# Redesigning a two-helix minibinder against a CHAD domain protein

The target is a CHAD domain-containing protein from Candidatus Aminicenantes bacterium; the sequence shown may be one domain of it.

Target sequence: MSLGNIKIEKFLNESIIAIVNAGRDKEISAALKRFAYDRERLKQGKKLHGRLDRLSKKKKRKVADQLKAGEVHRKIVKQARDRYSTYRNVSWVALRKYPALLKTLAMEGKSKRTLSGWMEEARQFYANARANTEVMEKLAGFGVTDADLEEGLRLVGEVEKSAAHHEMLKGEAVRATEERNLAFLEFKAWMRDFKRICRIALADTPQKLEKLGIKIRS

The site is mostly helical. Ile6, Ile16, Ile17 and Val20 offer greasy surface, while Glu9, Asn13, Asn21, Arg24, Asp53 and Lys57 add polar and charged groups. Met1 sits in a loop at the edge.

The binder is a 63-residue minibinder that meets this site with two helices.

Starting design: SSDAADAKFDRLVRRSQQLWRDFERSLESGDGSRDSRFRSILRFSRELDALREQFDEVLEELD

Backbone model:
Amino acid sequence: MSLGNIKIEKFLNESIIAIVNAGRDKEISAALKRFAYDRERLKQGKKLHGRLDRLSKKKKRKVADQLKAGEVHRKIVKQARDRYSTYRNVSWVALRKYPALLKTLAMEGKSKRTLSGWMEEARQFYANARANTEVMEKLAGFGVTDADLEEGLRLVGEVEKSAAHHEMLKGEAVRATEERNLAFLEFKAWMRDFKRICRIALADTPQKLEKLGIKIRS
Amino acid sequence: SSDAADAKFDRLVRRSQQLWRDFERSLESGDGSRDSRFRSILRFSRELDALREQFDEVLEELD
């Protein structure tokens, strides 16, 4: 649970205690009924509580899903980068005496640092290496096969898929948070009015506010 | 029956109040480290989730 959610958890707990006890205590119930806070009005409050409760749980699940997808994505990126780095380095060794073959792999300069640039670089390397029989022969001499490069290319695809999946779940978590926040504002407004009525209706018996968890004002 | 559901609700209310007090106490009595605070929040979060499930069940019974 994040610290940001503790406020809503406390509100959910306090609000349901107030609503349920207001309906269970015959004297409190009767006092509230005089101001139109009858069983049906209290039921409305219970519905708003239930909706906020469900949306709070949904938001927690969506955030957890998003965080898991981010961790999975980072692990896939590491695997893909490590495999590519290995094959790129083997290629420098295996092809050092064949500069024309090295040139076909487009390995000039430093490896790209951005994820998108790196993915393009890696795809180009795998495509160009696998398309050249002489390159593959030299790499095979160092234990690097077509199946190895195919797996490396597959991992680049997994980086792209996991990135897209993570972004989708991030969007879902944002929308779930927005839904929860709107429900919170609505129920908070209902509770504010309810507490005002409780203080009016119980003005002559203010100790009964304690059964609702509502502070008696001095 | 409604008496059993009412008693269960009252027990859950007392447990929730104790849980919030224990959480506040654990934050005050820790060594102030990030790890101590994090462990307190984790323990509280697990206990609160369990309590919320029991509240959901009782609220169904009270209806």
């Amino acid at each position: 649970m994040s610290l940001g959610n503790i406020k809503i958890e406390k509100f959910l707990n306090e609000s349901i205690i107030a609503i349920v006890n207001a309906g269970r205590d015959k004297e409190i119930s009767a006092a509230l009924k005089r101001f139109a806070y009858d069983r049906e009005r209290l039921k409305q409050g219970k519905k708003l509580h239930g909706r906020l409760d469900r949306l709070s749980k949904k938001k927690k699940r969506k955030v957890a899903d998003q965080l898991k997808a981010g961790e999975v994505h980072r692990k896939i990126v590491k695997q893909a980068r490590d495999r590519y780095s290995t094959y790129r380095n083997v290629s420098w060794v295996a092809l050092r005496k064949y500069p024309a073959l090295l040139k076909t792999l487009a390995m000039e300069g430093k490896s790209k640092r951005t994820l998108s640039g790196w993915m393009e670089e890696a795809r180009q390397f795998y495509a160009n290496a696998r398309a050249n029989t002489e390159v593959m022969e030299k790499l095979a001499g160092f234990g690097v096969t077509d199946a190895d490069l195919e797996e490396g290319l597959r991992l680049v695809g997994e980086v792209e898929k996991s990135a897209a999946h993570h972004e989708m779940l991030k969007g879902e978590a944002v929308r779930a948070t927005e839904e929860r926040n709107l429900a919170f504002l609505e129920f908070k407004a209902w509770m504010r009015d309810f507490k005002r009525i409780c203080r009016i209706a119980l003005a002559d018996t203010p100790q009964k506010l304690e059964k609702l968890g509502i502070k008696i004002r001095s | 029956s409604s008496d059993a559901a009412d008693a269960k609700f009252d027990r859950l209310v007392r447990r929730s109040q104790q849980l919030w007090r224990d959480f506040e106490r654990s934050l005050e009595s820790g060594d102030g480290s990030r790890d101590s605070r994090f462990r307190s929040i984790l323990r509280f979060s697990r206990e609160l989730d369990a309590l919320r499930e029991q509240f959901d069940e009782v609220l169904e019974e009270l209806d």

On binder helix 1, Asp6 and Asp10 pair with target Arg24, Phe9 covers Ile17 and Val20, and Trp20 and Phe23 reach Ile6. On helix 2, Arg52 pairs with Glu9 and Asp53, Asp56 with Lys57, and Leu59 rests against Ile16.

Every structure and binding effect described here is computed; nothing has been measured in a laboratory. Each variant is compared with the current lead, which at first is the starting design.

## 1. F9M/D10E

Q: On helix 1, Phe9 packs against target Ile17, Val20 and Arg24, and Asp10 forms a salt bridge with Arg24. What happens when they become Met and Glu?

A: The variant ranks far worse, and the current lead stays. The model cannot place it reliably, so its new contacts are unknown. One possible reason is that Met lacks the flat aromatic ring of Phe; Glu at least keeps the negative charge.

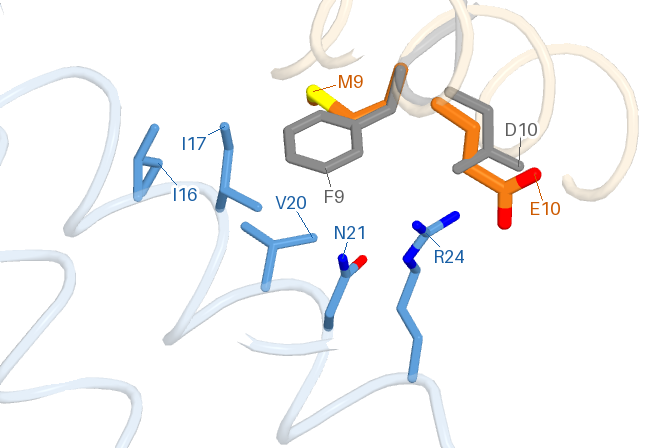
F9M/D10E laid onto the earlier design's pose, with the old side chains gray, the new ones orange, and target residues Ile16, Ile17, Val20, Asn21 and Arg24 blue. Here and below, any dashes link polar atoms that lie close in one sampled model; the description keeps to bonds found in a majority of the models.

## 2. V13I/S16Q

Q: Val13 packs on target Ile17, and Ser16 hydrogen-bonds to Asn13 of the target. Do the larger Ile and Gln suit these helix 1 positions?

A: Predicted affinity falls, so the lead is unchanged. No trustworthy placement emerges to show the new contacts. Both new side chains are bigger, so crowding may be the cause.

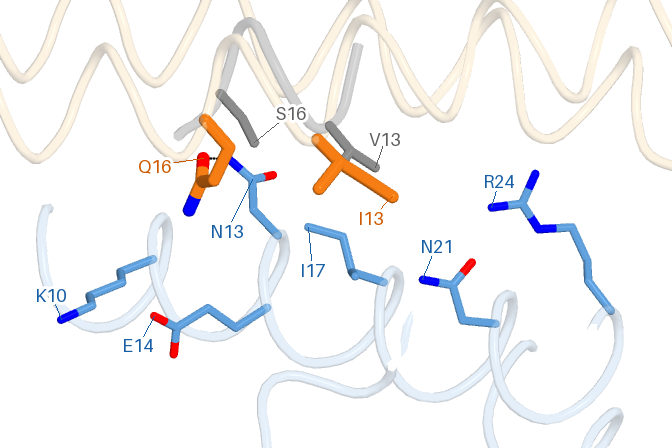
V13I/S16Q beside target residues Lys10, Asn13, Glu14, Ile17, Asn21 and Arg24.

## 3. F55Y/L59M

Q: On helix 2, Phe55 only grazes target Asn13, while Leu59 packs on Ile16. How do Tyr and Met compare?

A: This is a poorer predicted binder and is set aside. The modelled position is uncertain, and both swaps are modest in size, so the contacts offer no clear explanation.

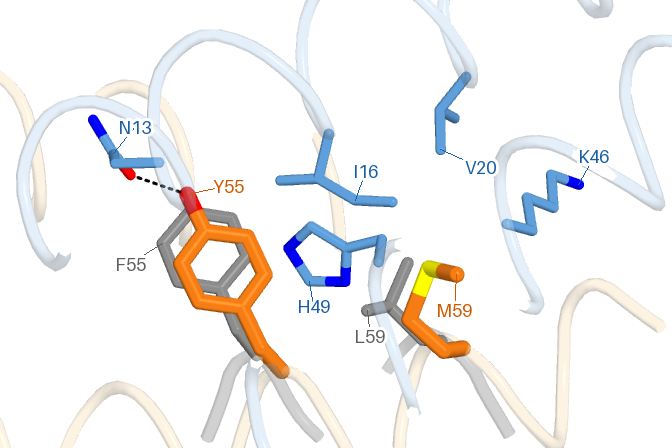
F55Y/L59M beside target residues Asn13, Ile16, Val20, Lys46 and His49.

## 4. D10W/S16V

Q: Asp10 pairs with target Arg24 and Ser16 hydrogen-bonds to Asn13. Can two nonpolar-leaning side chains, Trp and Val, take over?

A: By the model, this variant is far less likely to bind, and the lead stays. Its pose is too uncertain to read contacts from. The likely problem is lost polarity: Trp has no negative charge for Arg24, and Val's side chain cannot hydrogen-bond to Asn13.

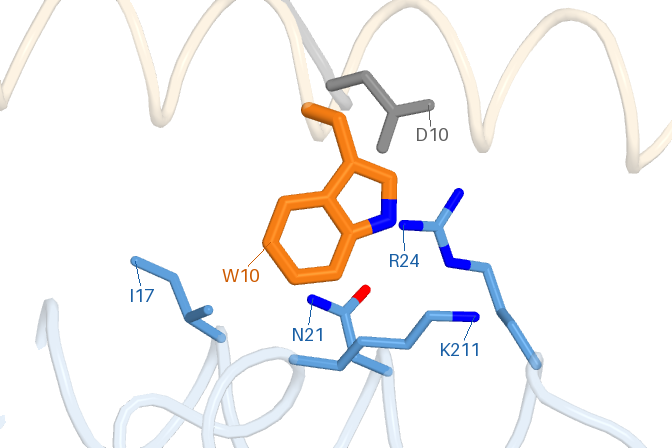
D10W laid onto the earlier design's pose, beside target residues Ile17, Asn21, Arg24 and Lys211.

## 5. D6N/F9W

Q: Asp6 holds target Arg24 through a salt bridge and a hydrogen bond from its backbone. Phe9 packs on Ile17, Val20 and Arg24. What do Asn and Trp do instead?

A: The variant ranks better and becomes the current lead. Asn6 still hydrogen-bonds to Arg24 and packs on it. Trp9 covers Ile16, Ile17 and Val20 and hydrogen-bonds to Asn21. Trp's larger ring plausibly helps on this greasy patch, though the two changes are not separated.

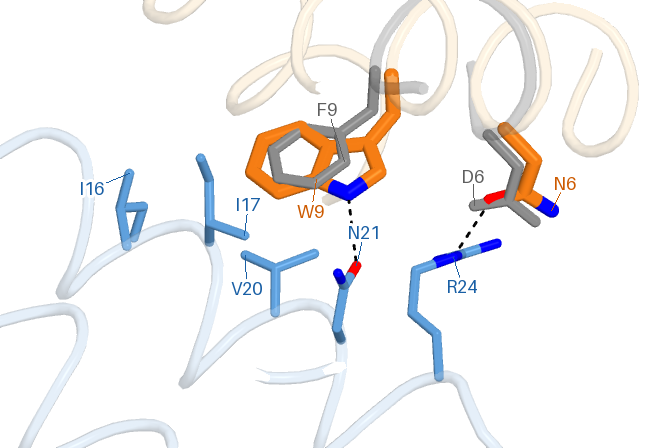
D6N/F9W beside target residues Ile16, Ile17, Val20, Asn21 and Arg24.

## 6. N6D/W9Y

Q: In the new lead, Asn6 hydrogen-bonds to target Arg24, and Trp9 spans Ile16, Ile17 and Val20 while bonding to Asn21. Would Asp and Tyr serve as well?

A: The pair is predicted to impair binding, so the lead holds. Asp6 regains a salt bridge with Arg24, and Tyr9 keeps the Asn21 hydrogen bond, but Tyr9 no longer packs on Ile16 or Ile17. Its smaller ring may cover too little nonpolar surface.

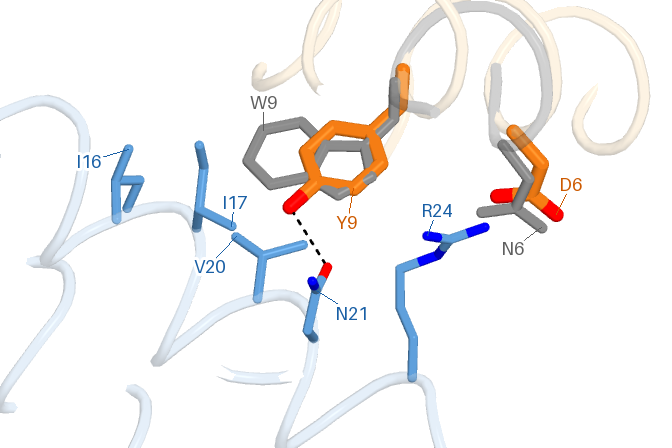
N6D/W9Y beside target residues Ile16, Ile17, Val20, Asn21 and Arg24.

## 7. D56K/L62Q

Q: Asp56 forms a salt bridge with target Lys57 but also sits near the like-charged Asp53. Leu62 just brushes Val20. What if they become Lys and Gln?

A: Predicted affinity drops, and the lead is kept. Lys56 now sits close to Lys57, positive beside positive, while Gln62 still only brushes Val20. Charge repulsion is a reasonable suspect, although L62Q could contribute.

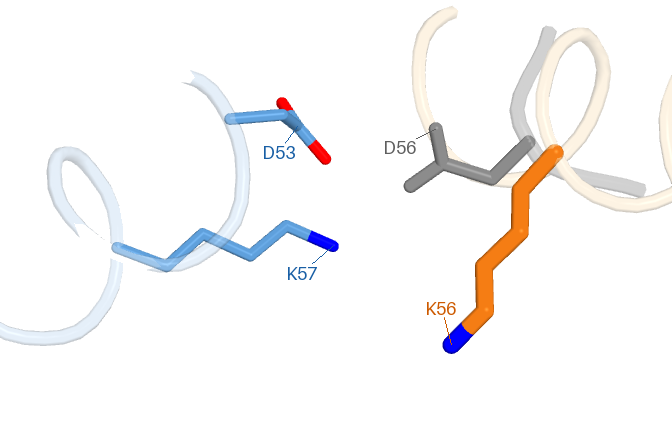
D56K beside target residues Asp53 and Lys57.

## 8. L48F/F55V

Q: Leu48 packs on target Glu9, and Phe55 lightly touches Asn13 and Ile17. What follows from Phe at 48 and Val at 55?

A: The model sees practically no difference, and the lead is retained. Phe48 packs on Ile6 instead of Glu9, Val55 lightly touches Asn13 and Ile16, and the binder's Arg52 gains a hydrogen bond to the backbone of Asp53. Gains and losses may simply offset each other.

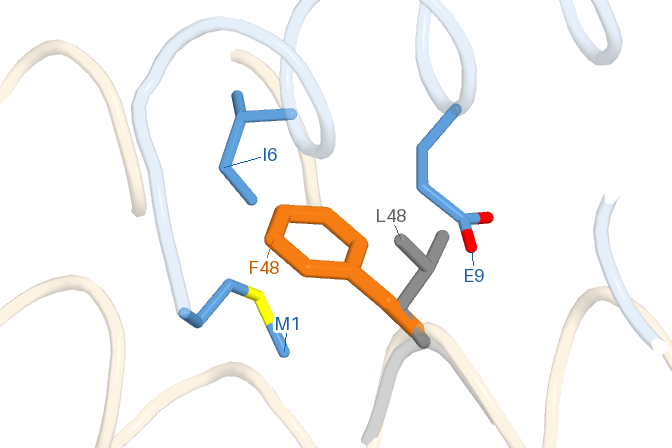
L48F beside target residues Met1, Ile6 and Glu9.

## 9. D49P/L59Y

Q: Asp49 forms a salt bridge with target Lys60, and Leu59 packs on Ile16. How does the lead respond to Pro and Tyr?

A: It ranks about level, so nothing is carried forward. Pro49 makes no lasting contact, and Arg52 loses its packing on Glu9 and Lys57. Tyr59 packs on Ile16 and adds Val20. The larger Tyr may compensate for what is lost.

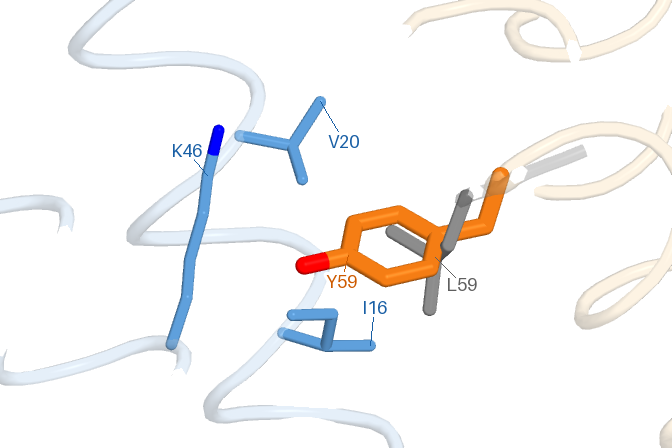
L59Y beside target residues Ile16, Val20 and Lys46.

## 10. L48I/F55W

Q: Leu48 rests on target Glu9, and Phe55 makes faint contact with Asn13 and Ile17. Do Ile and the bulkier Trp improve on them?

A: This variant ranks worse; the lead remains. Trp55 does pack on Ile16 and Ile17, but Ile48 has no steady contact and Arg52 stops packing on Glu9 and Lys57. The added aromatic surface apparently does not repay those losses.

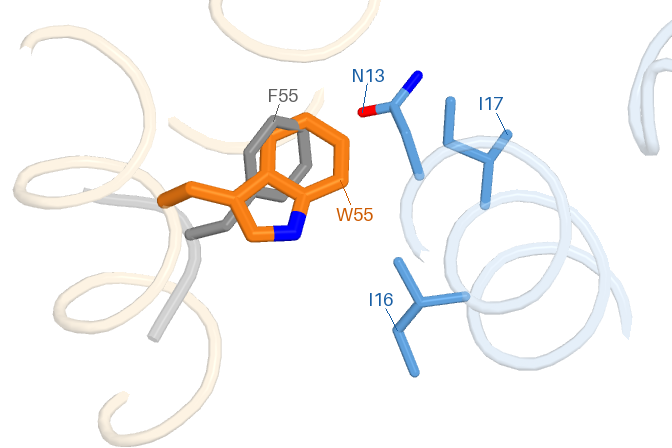
F55W beside target residues Asn13, Ile16 and Ile17.

## 11. V13L/D56K

Q: Val13 packs on target Ile17, and Asp56 pairs with Lys57 while lying near Asp53. What if Leu and Lys replace them?

A: The result is a much poorer predicted binder, and the lead stands. With no dependable pose, the new contacts cannot be described. Reversing the charge near Lys57 is a likely liability, but the larger Leu13 may matter too.

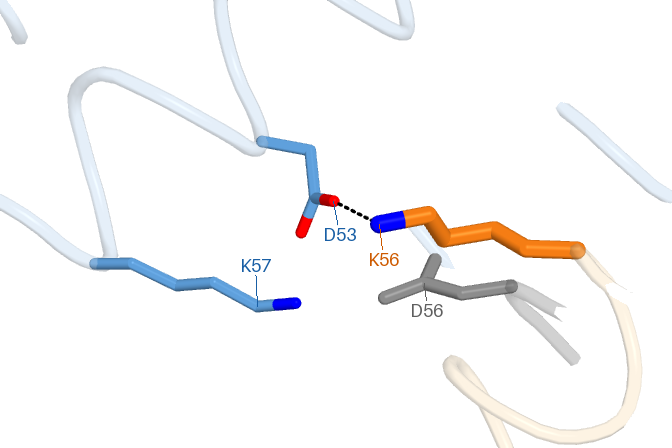
D56K beside target residues Asp53 and Lys57.

## 12. S2D/F55Y

Q: Ser2 has no steady contact with the target, and Phe55 slightly touches Asn13 and Ile17. Do Asp and Tyr add anything?

A: The variant is less likely to bind, by the model, and is not adopted. Asp2 still touches nothing steadily, while Tyr55 gains a hydrogen bond to Asn13. These contacts do not explain the decline.

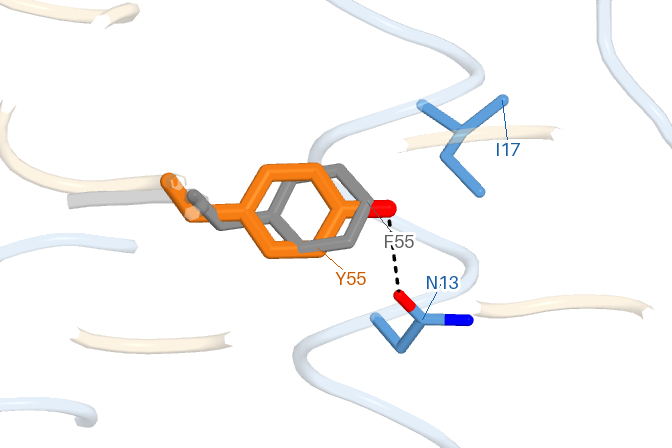
F55Y beside target residues Asn13 and Ile17.

## 13. W9L/E24A

Q: Trp9 packs on target Ile16, Ile17 and Val20 and bonds to Asn21, while Glu24 forms a salt bridge with Lys10. Can Leu and Ala stand in?

A: Predicted affinity falls sharply, leaving the lead in place. The model finds no pose it trusts. Leu is smaller and its side chain cannot hydrogen-bond, and Ala has no charge for Lys10, so either loss could hurt.

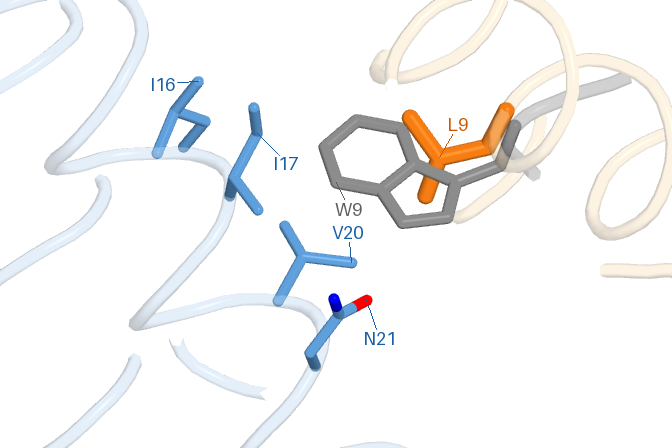
W9L laid onto the earlier design's pose, beside target residues Ile16, Ile17, Val20 and Asn21.

## 14. F23I/F55L

Q: Phe23 packs on target Ile6, and Phe55 has slight contact with Asn13 and Ile17. What do two smaller, non-aromatic side chains do?

A: They make a poorer predicted binder, so the lead persists. Ile23 loses its hold on Ile6, and Leu55 only grazes Asn13. Leu48 and Arg52 also stop packing on Glu9, and Asp49 loses its salt bridge with Lys60. Reduced bulk is a plausible cause.

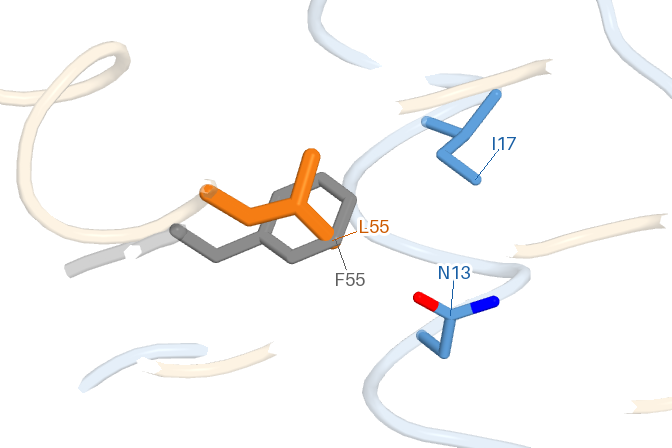
F55L beside target residues Asn13 and Ile17.

## 15. W9F/F55K

Q: Trp9 covers target Ile16, Ile17 and Val20 and bonds to Asn21; Phe55 lightly meets Asn13 and Ile17. How do Phe and Lys fare?

A: The variant ranks far worse, and the lead is untouched. Phe9 packs only on Val20 and Arg24, though Asn6 gains a backbone hydrogen bond to Arg24. Lys55 hydrogen-bonds to Asn13. The smaller ring at 9 probably costs nonpolar contact, but the share due to Lys55 is unknown.

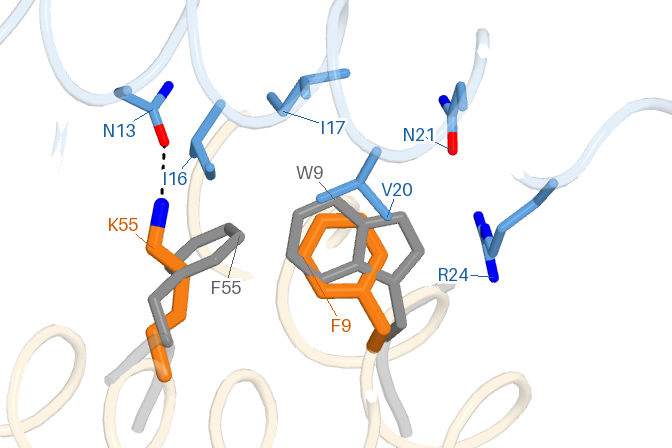
W9F/F55K beside target residues Asn13, Ile16, Ile17, Val20, Asn21 and Arg24.

## 16. S45E/R52K

Q: Ser45 barely reaches target Met1. Arg52 packs on Glu9 and Lys57 and pairs with Glu9 and Asp53, but its positive charge lies near Lys57. What do Glu and Lys change?

A: The pair is predicted to improve binding and becomes the current lead. Glu45 packs on Met1 and hydrogen-bonds to its backbone. Lys52 keeps both salt bridges and its packing on Glu9, without the close approach to Lys57. The longer Glu45 side chain may help by reaching Met1, but the two changes arrive together.

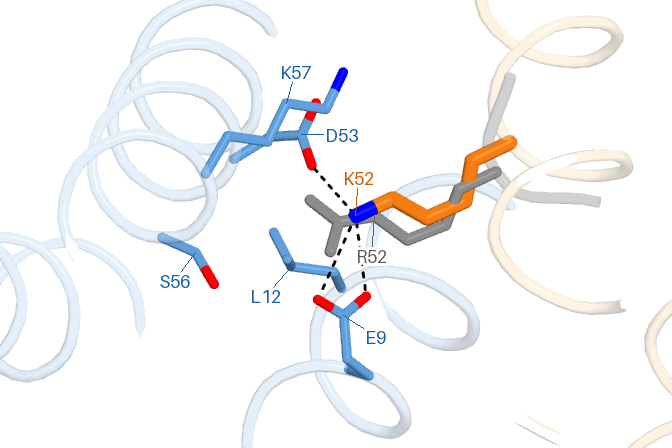
R52K beside target residues Glu9, Leu12, Asp53, Ser56 and Lys57.

## What this target wants from a binder

The last lead is the overall best. It carries D6N/F9W/S45E/R52K and ranks far better than the starting design, with a confidently modelled interface.

Final design: SSDAANAKWDRLVRRSQQLWRDFERSLESGDGSRDSRFRSILRFERELDALKEQFDEVLEELD

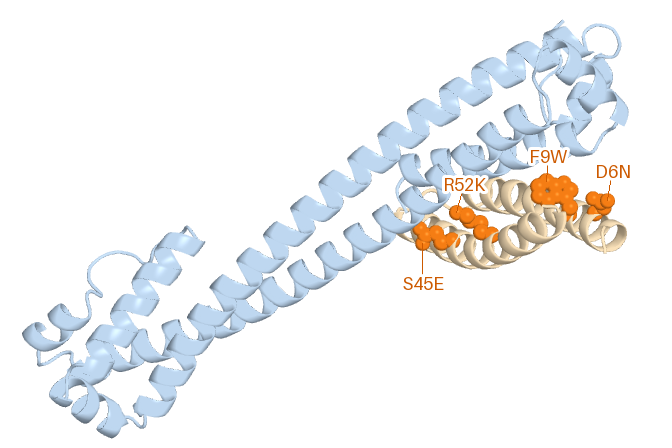
The whole final complex, with the target pale blue, the binder pale orange, and the side chains that differ from the start shown as orange spheres.

The predictions favor a large aromatic at position 9, set against Ile16, Ile17 and Val20. Trp appears in the best design, while variants with Met, Tyr, Leu or Phe there all rank below their leads, always alongside another change. Nearby, Asn6 and Asp10 engage Arg24, and Ser16 bonds to Asn13. Compact Val13 looks preferable to Ile or Leu, though neither was tested alone.

On helix 2, the model favors a positive side chain at 52 for Glu9 and Asp53, a negative one at 56 for Lys57, and Glu45 reaching Met1. Lys56 is best avoided: both variants carrying it rank worse. Position 55 is less clear, since extra contacts from Trp or Tyr there do not bring a better rank. Positions 48 and 59 seem to tolerate some aromatic swaps.

In short, the predictions favor broad aromatic cover over the greasy patch, charges opposite to their target partners, and caution about adding bulk where a small side chain already fits.